Designing a small binder for dynein light chain roadblock-type 2

Our target is dynein light chain roadblock-type 2 from Aphidini aphids, a small accessory subunit of the dynein motor.

The target sequence, which may be one domain of the protein, is: MNDIHHEFEETVKRIQSHNGVDGVIVVNNNGDLITSTLDMRSSVNNAEMMSKLADNAKGFVRNLDPTNELTVLRMGSKRREVLVAPGKFHLNIFFRQIIF

We start from this 94-residue minibinder: EEAKIKGMKFVVAADDDDGVEEVAIELSDKQRDMIRKFLRKILEAFKLASLSFQKPREEKEEDVSFFIVLIRSRKDGVDRTYVIYVSVSDDDDD

Here is the predicted structure of the unmutated complex.
Amino acid sequence: MNDIHHEFEETVKRIQSHNGVDGVIVVNNNGDLITSTLDMRSSVNNAEMMSKLADNAKGFVRNLDPTNELTVLRMGSKRREVLVAPGKFHLNIFFRQIIF
Amino acid sequence: EEAKIKGMKFVVAADDDDGVEEVAIELSDKQRDMIRKFLRKILEAFKLASLSFQKPREEKEEDVSFFIVLIRSRKDGVDRTYVIYVSVSDDDDD
């Protein structure tokens, strides 16, 4: 049985549910903070880093095929997930604690 | 020393018979370099995020275990969702 298919389905479900979200940052297309649930230092630092990361991800996705669009970048460990979801006019950044 | 990519899958989600198809893609040397640079940025970004929520007495080591790039493709009037799943390991020798 192919474990990658299971991980893919679980990933989609987690993205859609946003269970365990303990932080949210929204930035505009320039990386400027629109709103945040975090302290100001964390908000500015994460907004800048994730905006640059999203730009790099978009570049990679379009390099694979120009018809591709990034919809979500998810990165995780056993303890935490970070999801970056581009919108038309903003970038959403979600922070989740993994609770088993 | 540095996290290594174990594998990368380009999976096409189909809602007909199988739902999900696994498609191996070959990457050019330039695309492989882009992925390595991207992984370095993911490691840095994830570390920053983890520190933003870390308590003073908690462990400092934060390693991303995986990352997922969810892609929408619009070809020939068809919308498809592709998933690139990257498993990250600090070491793969047995």

The site has two main parts. A helical face of the target, running from N45 to N63, meets the binder's first helix. Beside it, the target strand from E69 to G76 pairs with the binder's third strand. Every structure and binding outcome here is computed, and none is measured. Each trial starts from the best design so far and is compared with it.

We begin with Y82T, and the predicted affinity holds steady. In the binder's fourth strand, Y82 only grazes the target's N68, and threonine makes no lasting contact, so there seems little to lose. We keep the starting design.

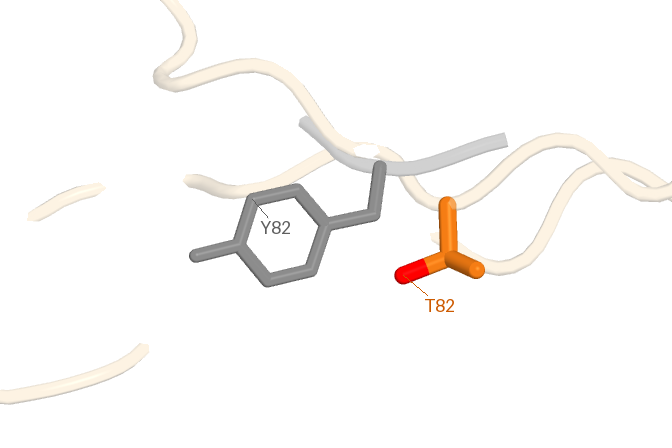
Y82T, with the old binder laid onto the new pose and no target residue near enough to draw; in close-ups, old side chains are gray, new ones orange and target residues blue. Here and below, any dashes link polar atoms that lie close in one sampled model; the description keeps to bonds found in a majority of the models.

Next, L70F is predicted to bind more tightly. In the binder's third strand, leucine makes backbone hydrogen bonds with the target's T71 and V72. Phenylalanine instead pairs with the target's R74 and packs against it. The strand pairing has slid along, perhaps to a register that better suits the broad ring. We carry L70F forward.

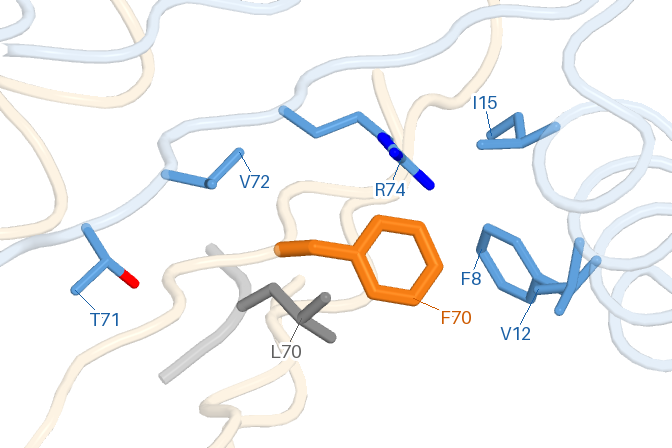
L70F beside target residues F8, V12, I15, T71, V72 and R74.

With Q31P/K41Y/F46Q/I68V, the modelled grip loosens sharply. In the binder's helix, proline gives up a hydrogen bond to the target's N63, Y41 packs on L53, and glutamine loses F46's contacts with M75, G76, S77 and R80. V68 keeps its strand pairing, but the pose shifts. We cannot assign the loss to any single substitution.

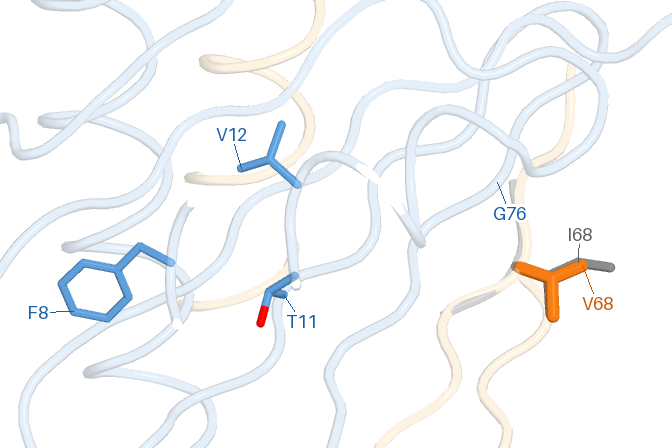
I68V near target residues F8, T11, V12 and G76.

My read on I42W is a large loss in predicted affinity. Isoleucine in the binder's helix fits against the target's L53 and M75, while tryptophan touches L53 and L73. It is probably too bulky for this hydrophobic spot.

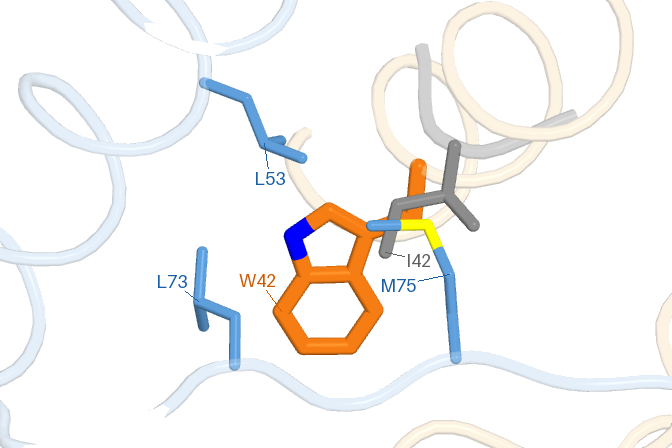
I42W among target residues L53, L73 and M75.

For S65D, the computed affinity stays about level. This binder loop serine has no stable contact, and aspartate merely brushes the target's K78. Small gains nearby come with lost helix contacts, and we do not keep it.

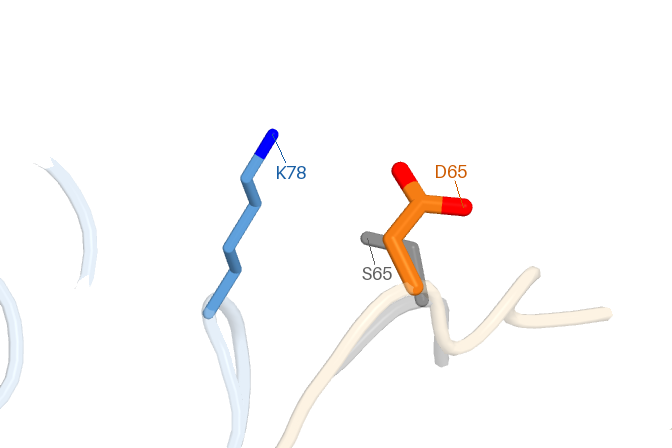
S65D near target residue K78.

S73P is expected to bind less tightly. This binder strand position trades contact with the target's V61 for T67, while the binder's K75 loses its salt bridge to the target's D65. Proline restricts the backbone and lacks an amide hydrogen, so it may distort the strand.

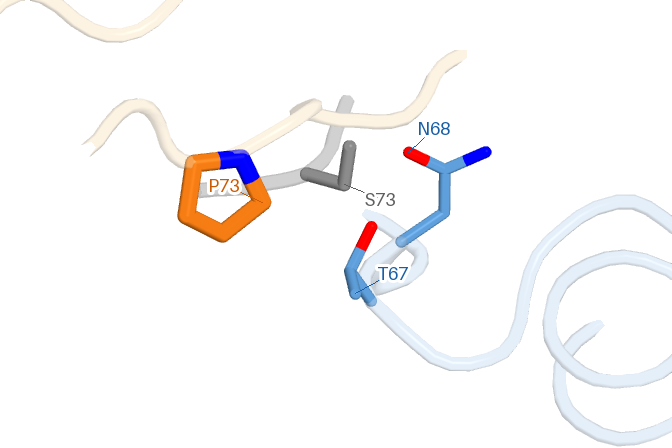
S73P by target residues T67 and N68, with the old binder laid onto the new pose.

With L48T, the predicted grip neither tightens nor loosens. Threonine in the binder's helix gives up leucine's contact with the target's M49 but still packs on N45 and N46, which appears sufficient. Leucine stays.

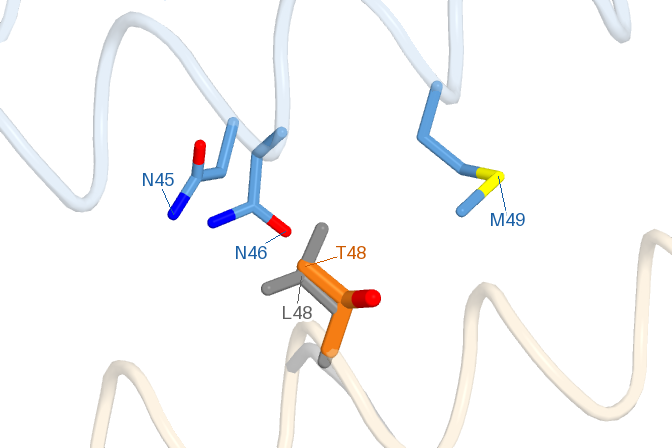
L48T facing target residues N45, N46 and M49.

For F46E, the prediction is a loss in affinity. The binder's phenylalanine lies against the target's M75, G76, S77 and R80. Glutamate holds none of these, even with that arginine nearby, and the pose shifts. This patch seems to need a ring's packing surface more than an opposite charge.

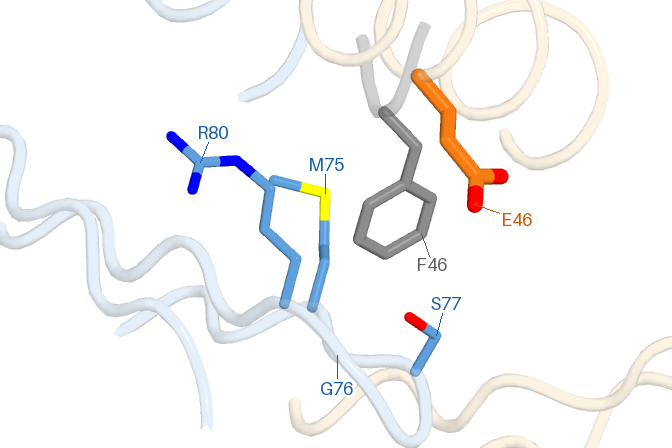
F46E near target residues M75, G76, S77 and R80.

For I35L/K41L/F46Y/S65D, the computed affinity improves. The binder's L35 keeps contact with the target's F60, and L41 packs on L53 and N56, which lysine only skimmed. Y46 retains most of the ring's contacts and adds a hydrogen bond to the backbone of the target's R80. The binder's D65 hardly touches anything. Better helix packing and the new bond are plausible causes, but neither is isolated. All four substitutions go forward.

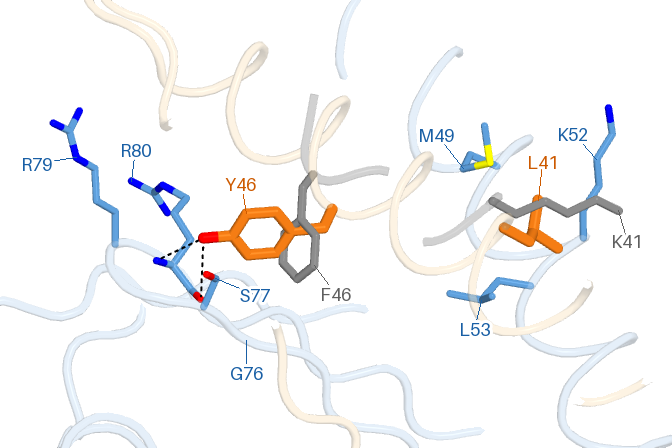
F46Y and K41L, with target residues including L53, G76, S77 and R80.

V69E is predicted to bind far less tightly. The binder's valine sits lightly by the target's L73, R74 and M75. Glutamate gains backbone pairing and a salt bridge with that arginine, while the binder's E62 loses its hold on the target's K78 and R79. The contacts do not fully explain so large a drop; glutamate's poorer fit to a strand may contribute.

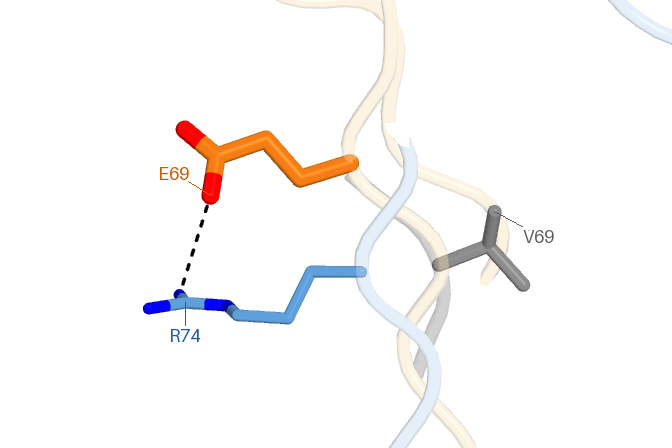
V69E by target residue R74, with the old binder laid onto the new pose.

With E44M, the modelled grip is essentially unchanged. Methionine in the binder's helix packs on the target's M49, which glutamate scarcely reaches. The added contact may be too peripheral to matter, and we leave it behind.

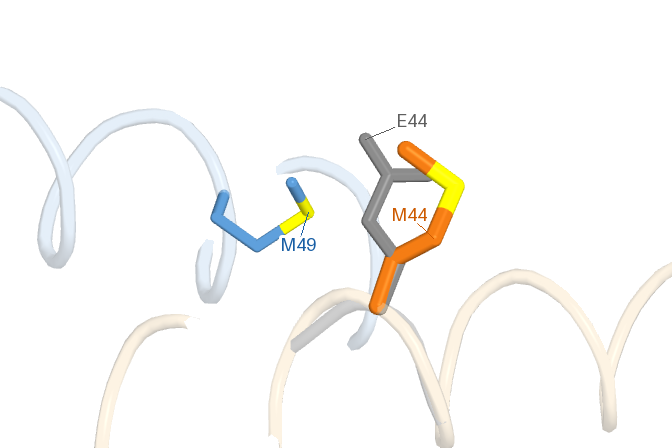
E44M beside target residue M49.

I read I71K as a loss in predicted affinity. Isoleucine in the binder's strand packs on the target's F60, whereas lysine turns to E69 for a salt bridge. The pose and strand pairing shift, and the binder's F10 loses the target's F60 and L64. The charge pair apparently cannot repay the lost hydrophobic packing.

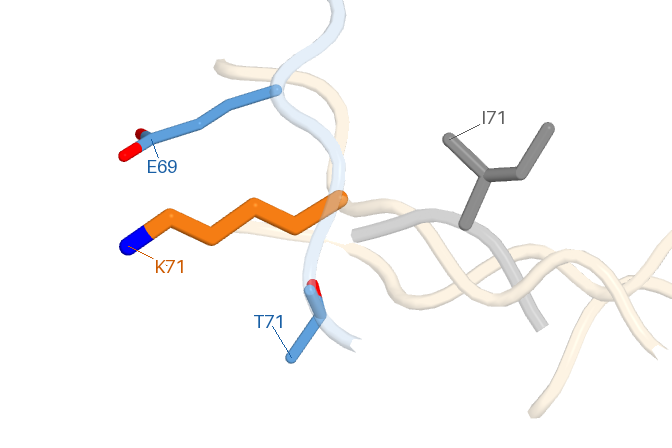
I71K near target residues E69 and T71, with the old binder laid onto the new pose.

For L48N, the predicted affinity declines. Asparagine in the binder's helix loses the target's N45 and N46 and only grazes M49. Threonine kept the first two contacts in the earlier trial, so some nonpolar surface here, even a methyl group, may be what counts.

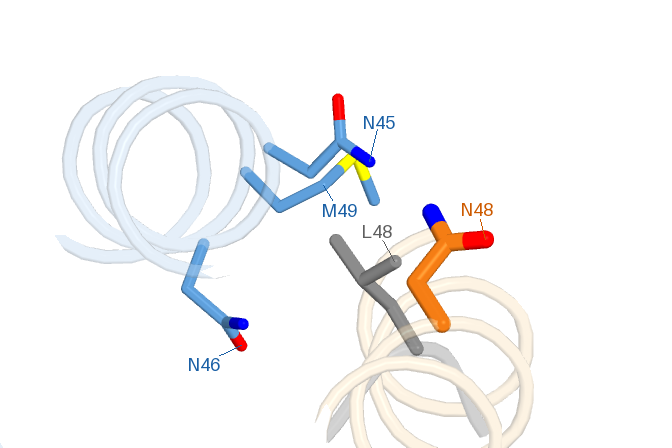
L48N facing target residues N45, N46 and M49.

K6P/Q31R/F38S/K75R is expected to bind far less tightly, and the model finds no reliable pose. Beforehand, the binder's F38 packs on the target's L53, N56, A57 and L73, Q31 bonds to N63, and K75 pairs with the target's D65; K6 has no lasting contact. Losing the ring could hurt, as could proline in the binder's first strand, but we cannot separate them.

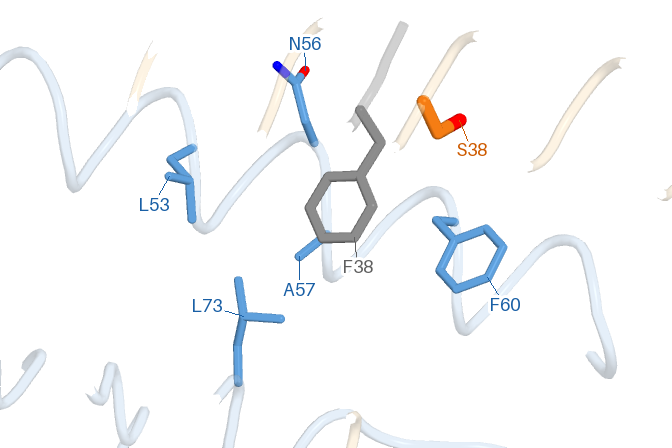
F38S with target residues L53, N56, A57, F60 and L73.

With L41V/E44Q/S50V/F53Y, the computed grip loosens. Along the binder's helix, V41 barely reaches the target's L53 and N56, and Q44 makes no firm contact. V50 gains packing on the target's R80, while Y53 loses that residue but hydrogen bonds to D22. The binder's F38 also loses L53 and L73. Thinner packing may outweigh the gains, though no substitution is isolated.

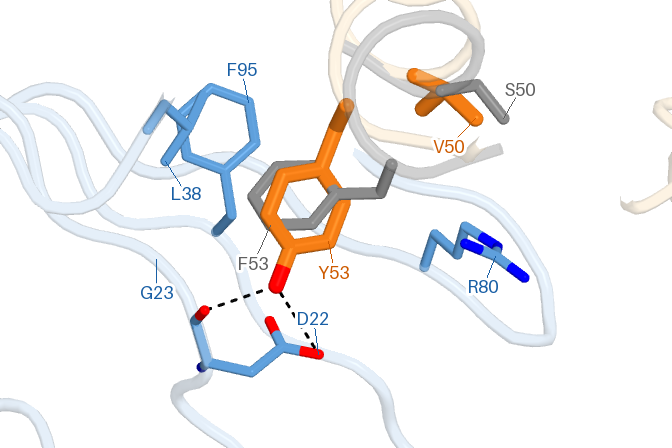
F53Y and S50V near target residues D22, G23, L38, R80 and F95.

F38V comes out as a loss in predicted affinity. Valine in the binder's helix still touches the target's N56 and A57 but no longer reaches L53 or L73. That suggests the large ring matters because it spans the target's helix and strand.

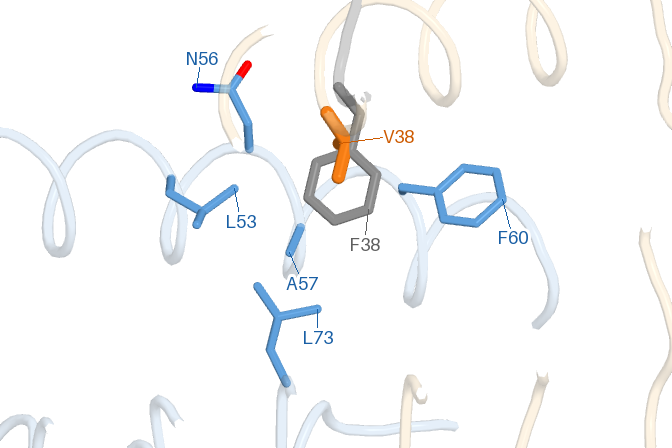
F38V with target residues L53, N56, A57, F60 and L73.

For F53L, the modelled affinity holds steady. Leucine at this binder helix position loses the target's G23 but keeps D22, L38, R80 and F95. A sizeable hydrophobic side chain seems enough, even without a ring. With no gain, phenylalanine stays.

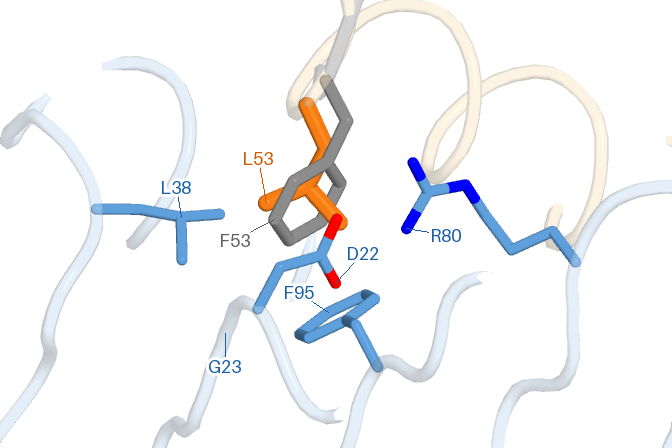
F53L among target residues D22, G23, L38, R80 and F95.

M34T/L35V/R72S/S73Y is predicted to bind about as tightly as the best design so far. The binder's T34 loses the target's F60 and N63, but V35 stays on F60. In the strand, S72 preserves the backbone bonds to the target's T71 and V72, and Y73 still packs on N68. Backbone pairing may explain the tolerance, though opposing effects could cancel. We keep none of these.

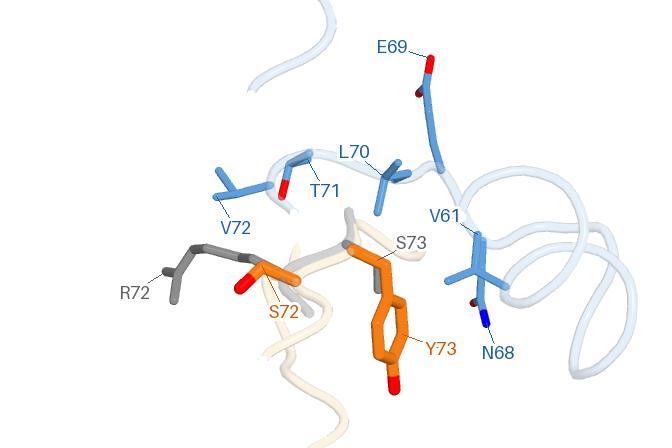
R72S and S73Y along target residues V61 and N68 through V72.

With L35M/S52H/F67Q/I68S, the predicted grip loosens greatly. The binder's M35 stays on the target's F60, while H52 leaves N46 for D22, L38 and F95, and the binder's F53 loses D22 and G23. Q67 gains contacts with the target's G76 and S77. S68 keeps its backbone pairing but loses isoleucine's packing on F8, T11 and V12. Both that loss and crowding by histidine are suspects.

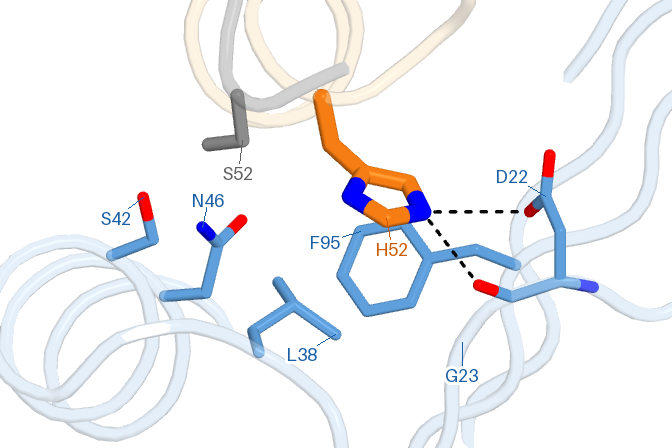
S52H near target residues D22, G23, L38, S42, N46 and F95.

The best design overall is therefore I35L/K41L/F46Y/S65D/L70F, with a confidently modelled interface and a predicted affinity above that of the start.

Its sequence is: EEAKIKGMKFVVAADDDDGVEEVAIELSDKQRDMLRKFLRLILEAYKLASLSFQKPREEKEEDVDFFIVFIRSRKDGVDRTYVIYVSVSDDDDD

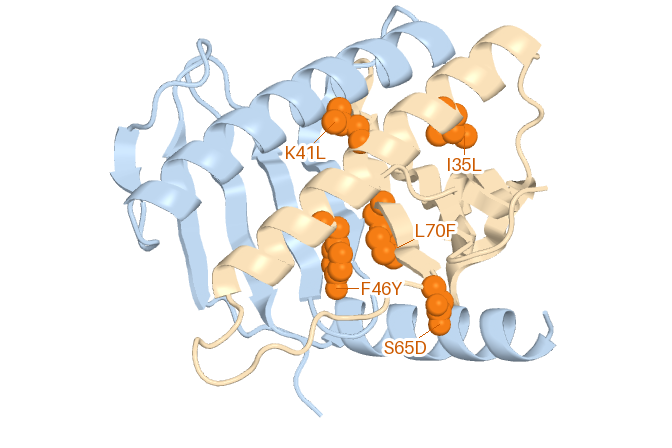
The final complex, with the target pale blue, the binder pale orange and side chains that differ from the start as orange spheres.

So what does this target want? Along the binder's helix, the predictions favor a large hydrophobic residue at 38, reaching the target's L53 and L73, and a moderate one, isoleucine, at 42. They favor an aromatic ring at 46, against the target's G76, S77 and R80. Tyrosine there and leucines at 35 and 41 are supported only as a group. Position 48 takes leucine or threonine, and 53 takes phenylalanine or leucine.

Along the binder's strand, the predictions favor backbone pairing with the target, phenylalanine at 70, valine at 69 and isoleucine at 71 against F60. Isoleucine at 68, facing the target's F8, T11 and V12, looks worth keeping, though it is never tested alone.

They disfavor shrinking 38, tryptophan at 42, asparagine at 48, proline at 73, and charges in place of the hydrophobic side chains at 46, 69 or 71. In these models, a new salt bridge is a poor trade for well-fitted packing.